Tuning a nanobody against adenylate kinase

The starting design is a nanobody that sets its CDR3 loop against adenylate kinase from an unclassified Richelia, with CDR1, CDR2 and part of the framework alongside. Every structure and binding effect here is computed, not measured.

Target: MPLNQILLFGTPGSGKSTLAKTVAATTDITYISMSQLIQDEVTSLSVLGSEIKYYQDNMLSYPPLLLHPIVEKVITEYRGVSFILDSYPKNWGEVKTLQEVVGTNNFNFSHLIELHLNHEQAQERIKERISESSNKEKPARFDDKPEIVVERIRRYESEIRPLINECQSFCKESFEIDSSLTRREVYLNFLAILETN

Starting nanobody: QVKLQQSGGGLVQPGGSLRLSCAASESILEYFAAGWYRQAPGNQRELVATINTEGSTHYADSVKGRFTISRDNAKNTVYLQMNNLEPGDTAVYYCNLGRNNEDDPNLDYWGQGTQVTVSS

Computed backbone of the complex, before any changes:
Amino acid sequence: MPLNQILLFGTPGSGKSTLAKTVAATTDITYISMSQLIQDEVTSLSVLGSEIKYYQDNMLSYPPLLLHPIVEKVITEYRGVSFILDSYPKNWGEVKTLQEVVGTNNFNFSHLIELHLNHEQAQERIKERISESSNKEKPARFDDKPEIVVERIRRYESEIRPLINECQSFCKESFEIDSSLTRREVYLNFLAILETN
Amino acid sequence: QVKLQQSGGGLVQPGGSLRLSCAASESILEYFAAGWYRQAPGNQRELVATINTEGSTHYADSVKGRFTISRDNAKNTVYLQMNNLEPGDTAVYYCNLGRNNEDDPNLDYWGQGTQVTVSS
Repeated sequence: MPLNQILLFGTPGSGKSTLAKTVAATTDITYISMSQLIQDEVTSLSVLGSEIKYYQDNMLSYPPLLLHPIVEKVITEYRGVSFILDSYPKNWGEVKTLQEVVGTNNFNFSHLIELHLNHEQAQERIKERISESSNKEKPARFDDKPEIVVERIRRYESEIRPLINECQSFCKESFEIDSSLTRREVYLNFLAILETN
Repeated sequence: QVKLQQSGGGLVQPGGSLRLSCAASESILEYFAAGWYRQAPGNQRELVATINTEGSTHYADSVKGRFTISRDNAKNTVYLQMNNLEPGDTAVYYCNLGRNNEDDPNLDYWGQGTQVTVSS
């Protein structure tokens, strides 16, 4: 059986985490959130977790190799299974750390997948989410405020999208999915990329 | 756009006190860790104090016992109470709000800076 080991990116408003969780619920692919693994380490009160919390509490960038043990554990422990890695890398230091880990372990992701929206599409998708929240009387997310939305999109385009190009060097195939399509169409397009028998 | 407006600086004699304020233009403070940094001419910017979303604080050794960071989420404002000021505290002080995001780059906002001058 071929392994689908996926490095996942997505424009704000693309529904990236929802898609990844849906794929994990409907296939044998394991969803791995780097942000959740980092937080699990922090809450475990390990030496590493305490070091991470110090940087988080002080709004300091992590030293380049601080996350190396967590990333290496993902690559080594999930080597034999299909997975989606979400929320990592998010900056050049993390790309460099990932490059080192995959190089040392002779690993390549099978796919790099970006759920893509342009600036206008991202704004419209987030506007739709706000409208749905109001109709269902859900509290608005703080990061759906107009000023925050524009900043989220800008930072993705200036900080994340350049990283995607560099990450391609340790992925076998790279794909972009038009996330302006319906959620069902995006899901089916994602499954169509995956290797099956 | 989210903006941070600082106030409360100025000229003070050694041993004096000042209270710095940093007000956010949007009601977002409860979701962010907050901090104060300072930069003297010719020096790198250095951490002074932080307070996380749960209210836990951290201080640089040089200011422990003299400075107190606090937050008022209802007023969307972060404060730095500075007591027993010394000439070495002379700097431009910057407030910062920061937050890690799961799917996006981390968010951070900086105030415009407030001059604090301690001289006899």

Numbering is sequential along each chain, not by an antibody scheme. CDR3 reaches the target's K16, K90, R152 and R155, CDR1 rests on its F142 and K145, and CDR2 and the framework meet its N58. Each round makes replacements in the template, the best binder so far.

1. Q: Binder Y31 rests on target F142, D103 pairs with target K16, and Y109 grazes target I148 and E151. What would you anticipate from Y to F at position 31, D to Q at 103 and Y to L at 109? A: A predicted decline, with no reliable placement of the binder. Losing the charge that faces K16 may matter, but no replacement is isolated.

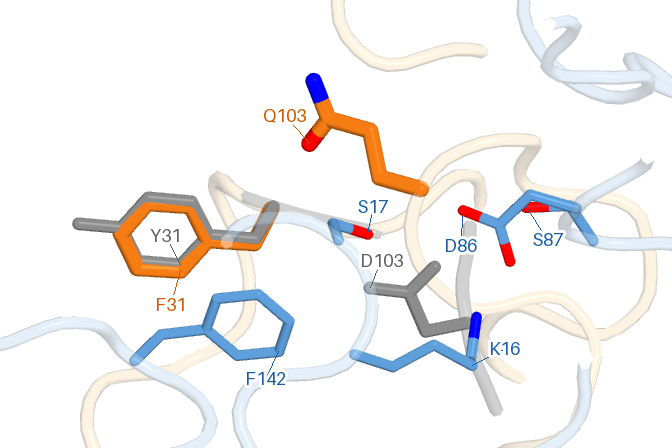
D to Q at 103 and Y to F at 31, overlaid on the earlier pose near target K16, S17, D86, S87 and F142, with old side chains gray, new ones orange and target residues blue. Each close-up shows one of several predicted models, with close polar atoms joined by dashes; some don't hold up in repeat predictions, and the text doesn't count them.

2. Q: Binder G35 skims target M59, and L107 lies loosely by target I148, E151 and R155. Do G to D at position 35 and L to P at 107 tighten or loosen the modelled complex? A: They loosen it, leaving the pose uncertain. Aspartate may crowd the glycine's site, or proline may distort CDR3.

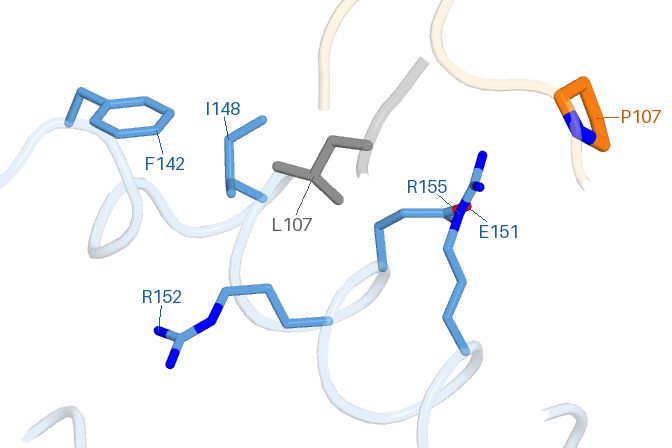
L to P at 107, overlaid on the earlier pose near target F142, I148, E151, R152 and R155.

3. Q: Binder D104 touches target P12 and forms a salt bridge with target R152. Does D to V at position 104 hurt binding? A: No, predicted binding is essentially unchanged, and the template stays. Valine lies against target R152 and Y156, while binder D103 takes over the salt bridge, probably compensating.

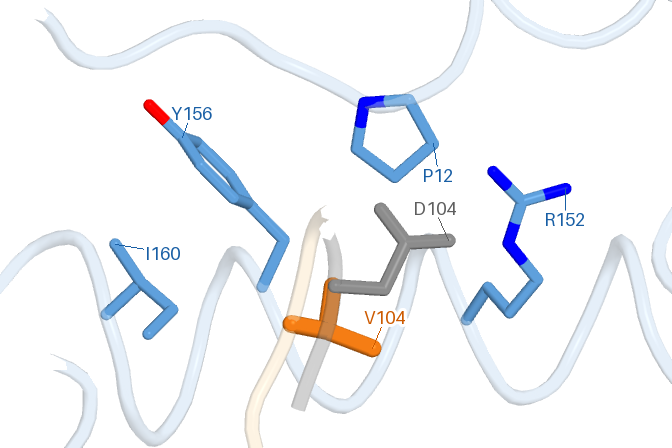
D to V at 104, with target P12, R152, Y156 and I160.

4. Q: Binder N100 only brushes target Q56 and Y62. What would you expect from N to R at position 100? A: A predicted improvement, and this becomes the template. Arginine settles against both residues and hydrogen-bonds to the backbone of target L60. Its length likely spans a gap that asparagine cannot.

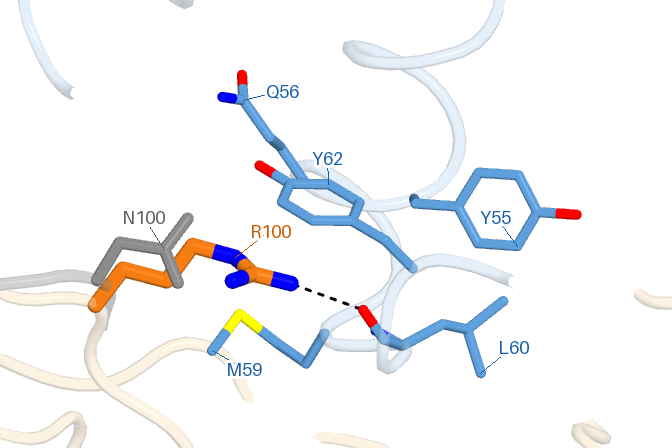
N to R at 100, with target Y55, Q56, M59, L60 and Y62.

5. Q: Binder Y31 sits on target F142, and R100 holds the target's L60 backbone. Do Y to H at position 31 and R to N at 100 tighten or loosen the modelled complex? A: They loosen it greatly, and no dependable pose emerges. This is simply the starting design with H31, so histidine seems a poor substitute for tyrosine.

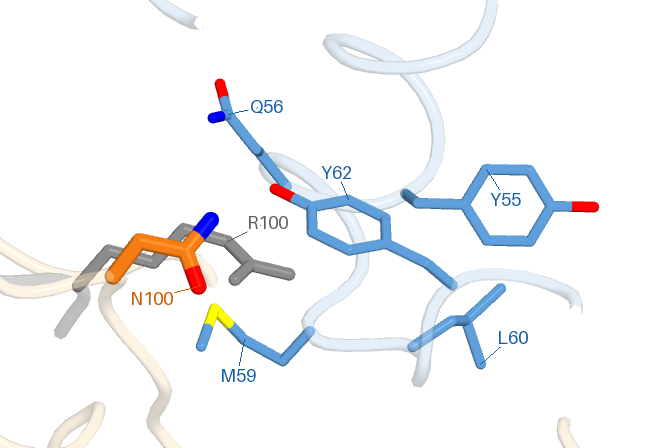
R to N at 100, with target Y55, Q56, M59, L60 and Y62.

6. Q: Binder R100 meets target Q56, L60 and Y62, D103 hydrogen-bonds to target S17, and Y109 leans on target E151. Do R to H at position 100, D to G at 103 and Y to N at 109 hurt binding? A: Yes, predicted binding falls sharply, with no trustworthy pose. Each side chain shrinks, so lost reach is a plausible cause.

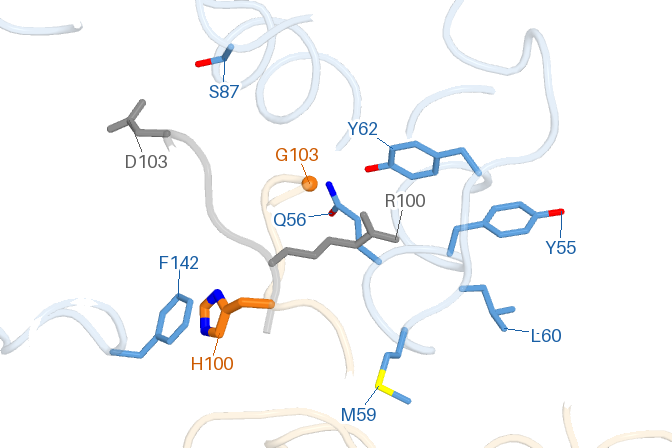
R to H at 100 and D to G at 103, with target Q56, L60, Y62, S87 and F142.

7. Q: Binder Y31 lies against target F142. What would you anticipate from Y to K at position 31? A: A predicted decline. Lysine still touches F142, but a flexible, charged chain probably covers that ring less well, and target K145 nearby is also positive.

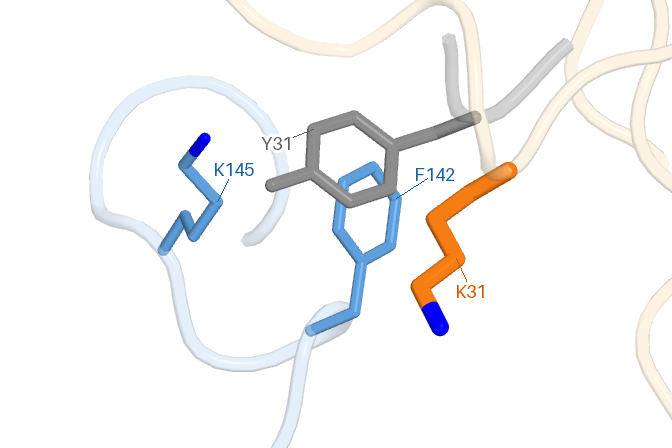
Y to K at 31, with target F142 and K145.

8. Q: Binder R99 touches target F142 and pairs with target D143, while D108 pairs with target R155. Do R to M at position 99 and D to W at 108 tighten or loosen the modelled complex? A: They loosen it. Methionine meets target F142 and I148, and tryptophan reaches target M59 and L60. Both salt bridges disappear, and the new nonpolar contacts apparently do not repay them.

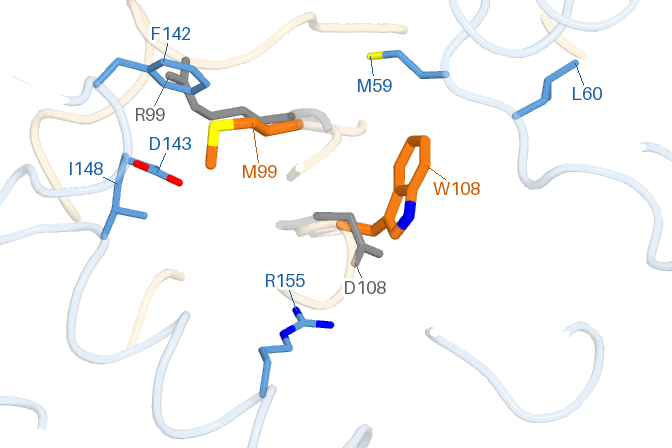
R to M at 99 and D to W at 108, with target M59, L60, F142, D143, I148 and R155.

9. Q: Binder T50 hydrogen-bonds to target N58, N101 makes a backbone bond to target K90, and N106 grazes that lysine. Do T to A at position 50, N to T at 101 and N to D at 106 hurt binding? A: Yes, predicted binding weakens. Threonine keeps the backbone bond and aspartate pairs with K90, but alanine and the framework largely release N58, which may outweigh the gain.

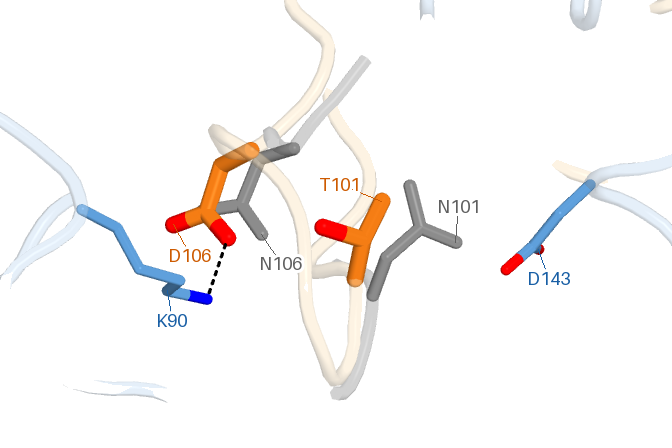
N to D at 106 and N to T at 101, with target K90 and D143.

10. Q: Binder Y31, E102 and Y109 rest on target F142, S35 and E151 respectively. What would you expect from Y to E at position 31, E to K at 102 and Y to I at 109? A: A predicted decline. Glutamate still touches F142, but lysine leaves S35 and isoleucine finds no lasting partner. Giving up the aromatic rings may be the cost.

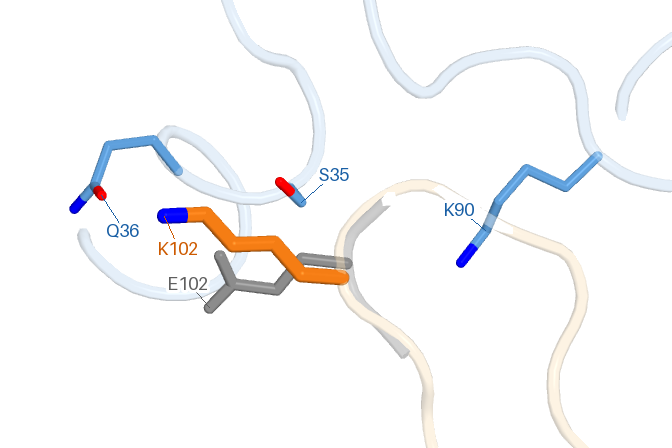
E to K at 102, with target S35, Q36 and K90.

11. Q: Binder D103 bonds to target S17, D104 pairs with target R152, and L107 skims target I148 and E151. Do D to P at position 103, D to V at 104 and L to E at 107 tighten or loosen the modelled complex? A: They loosen it severely, and the placement is unreliable. V104 alone is tolerated in round 3, but D103 can no longer cover for it, and E107 may repel E151.

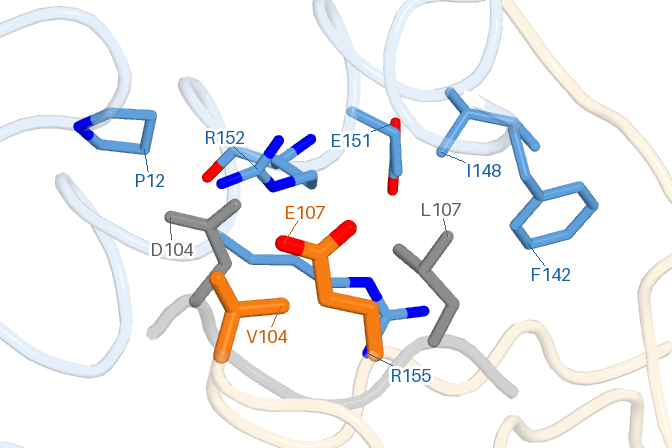
L to E at 107 and D to V at 104, with target P12, I148, E151, R152 and R155.

12. Q: Binder G98 hardly reaches target M59. Does G to W at position 98 hurt binding? A: Yes, the prediction worsens. Tryptophan presses on M59, but binder Y37 and T50 lose hydrogen bonds to target N58, and binder R99 loses its salt bridge. The bulky double ring may displace its neighbours.

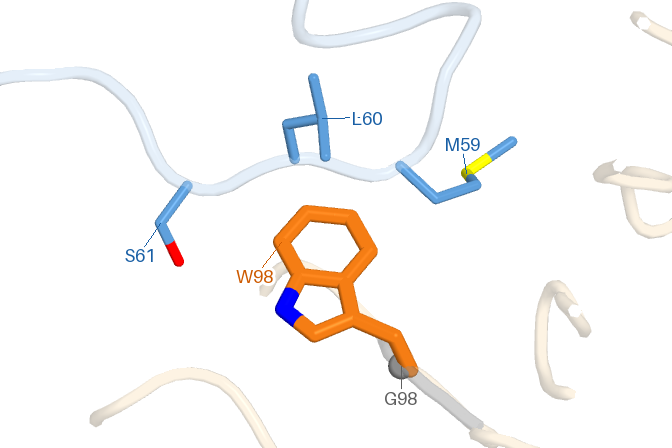
G to W at 98, with target M59, L60 and S61.

13. Q: Binder G98 skims target M59, N101 bonds to target K90, and P105 lies on target R155, Y156 and I160. What would you anticipate from G to F at position 98, N to Y at 101 and P to V at 105? A: A predicted improvement, and all three enter the template. Phenylalanine covers target M59, L60 and S61, tyrosine keeps K90 and adds target R152, and valine holds R155 and I160. Broader packing likely helps, though the credit cannot be divided.

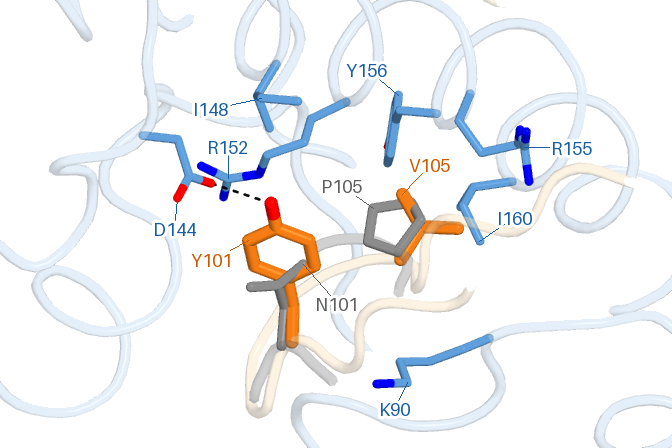
P to V at 105 and N to Y at 101, with target K90, R152, R155, Y156 and I160.

14. Q: Binder A33 and F98 both touch target M59, and V105 meets target R155 and I160. Do A to S at position 33, F to A at 98 and V to P at 105 tighten or loosen the modelled complex? A: They loosen it. Serine keeps M59 and proline sits on target Y156 and I160, but alanine scarcely reaches M59, making the missing ring a likely contributor.

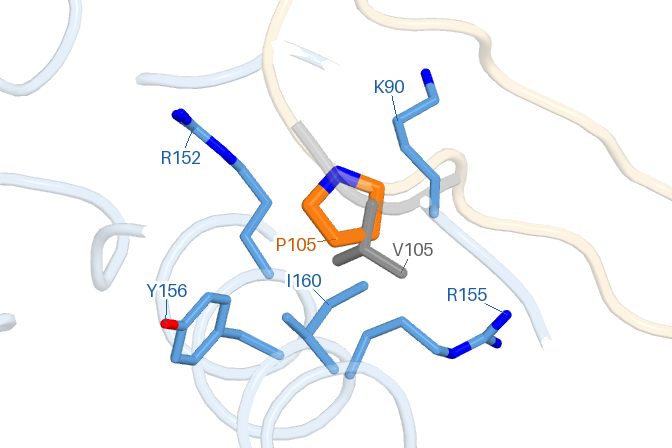
V to P at 105, with target K90, R152, R155, Y156 and I160.

15. Q: Binder L29 has no lasting target contact, and E102 only grazes target S35, S87 and K90. Do L to F at position 29 and E to P at 102 hurt binding? A: No, they are predicted to help, and both join the template. Neither adds a contact, so the reason is unclear. Proline may stiffen CDR3, and binder D103 no longer sits close to the like-charged target D86.

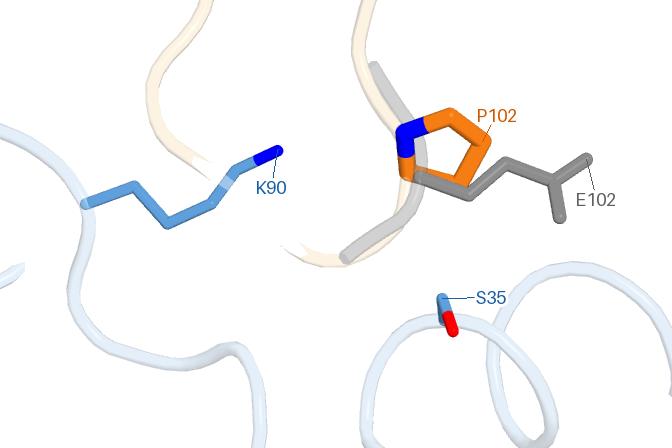
E to P at 102, with target S35 and K90.

16. Q: Binder F98 covers target M59 to S61, R100 bonds to the target backbone at Y55 and L60, and P102 skims target S35. What would you expect from F to G at position 98, R to N at 100 and P to E at 102? A: A large predicted decline. Glutamate makes only light contact, while glycine and asparagine leave the target loop around L60, probably the main loss.

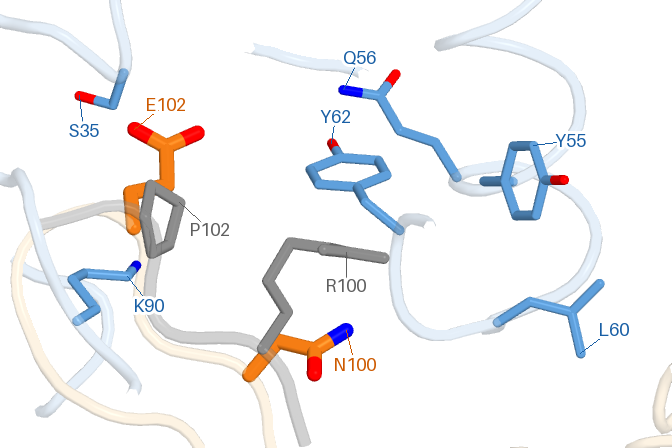
R to N at 100 and P to E at 102, with target S35, Y55, Q56, L60, Y62 and K90.

17. Q: Binder Y31 touches target F142, K145 and I148, and D103 hydrogen-bonds to target K16, S35 and S87. Do Y to L at position 31 and D to P at 103 tighten or loosen the modelled complex? A: They loosen it greatly, and the pose shifts. Leucine keeps only K145, and proline moves to target Y62, K90 and R155. Lacking a polar side chain and a backbone NH, proline probably cannot anchor the loop as aspartate does.

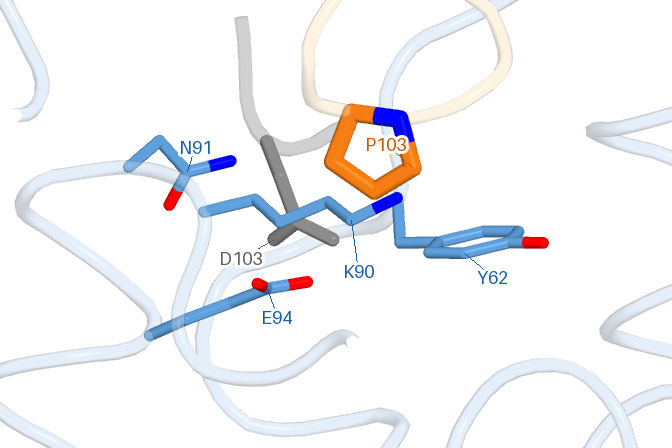
D to P at 103, with the old binder overlaid on the new pose near target Y62, K90, N91 and E94.

The best design comes from round 15 and carries F29, F98, R100, Y101, P102 and V105. Its modelled interface is confident, and its predicted binding is far better than the starting design's.

Final nanobody: QVKLQQSGGGLVQPGGSLRLSCAASESIFEYFAAGWYRQAPGNQRELVATINTEGSTHYADSVKGRFTISRDNAKNTVYLQMNNLEPGDTAVYYCNLFRRYPDDVNLDYWGQGTQVTVSS

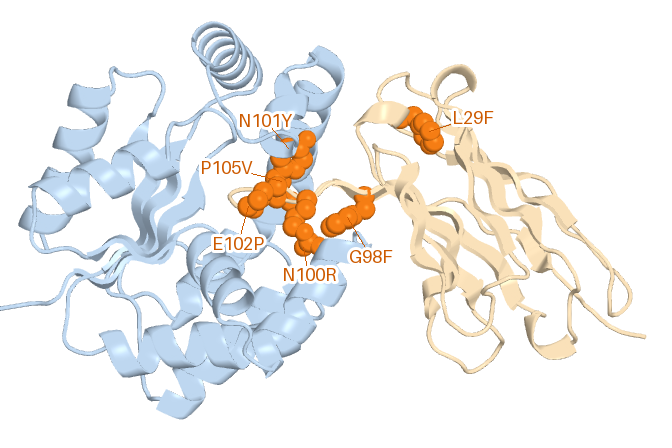
The whole final complex, with the target pale blue, the binder pale orange and side chains that differ from the start as orange spheres.

The predictions favor a binder that grips the target's Y55 to Y62 stretch, with a long hydrogen-bond donor at position 100 (arginine) and a single ring at 98 (phenylalanine), while binder T50 and H58 hold target N58. They favor tyrosine at 31 against target F142, and nonpolar surface at 101, 105 and 107 along the target helix bearing R152 and R155. Aspartate suits 103, among target K16, S35 and S87, and 108, opposite target R155. Position 104 is more forgiving, and proline fits at 102.

The predictions disfavor lysine or histidine at 31, tryptophan at 98 and short side chains at 100. Replacing binder D103, L107 or Y109, or trading the salt bridges at 99 and 108 for bulk, also fares poorly, though these are tested only in combination.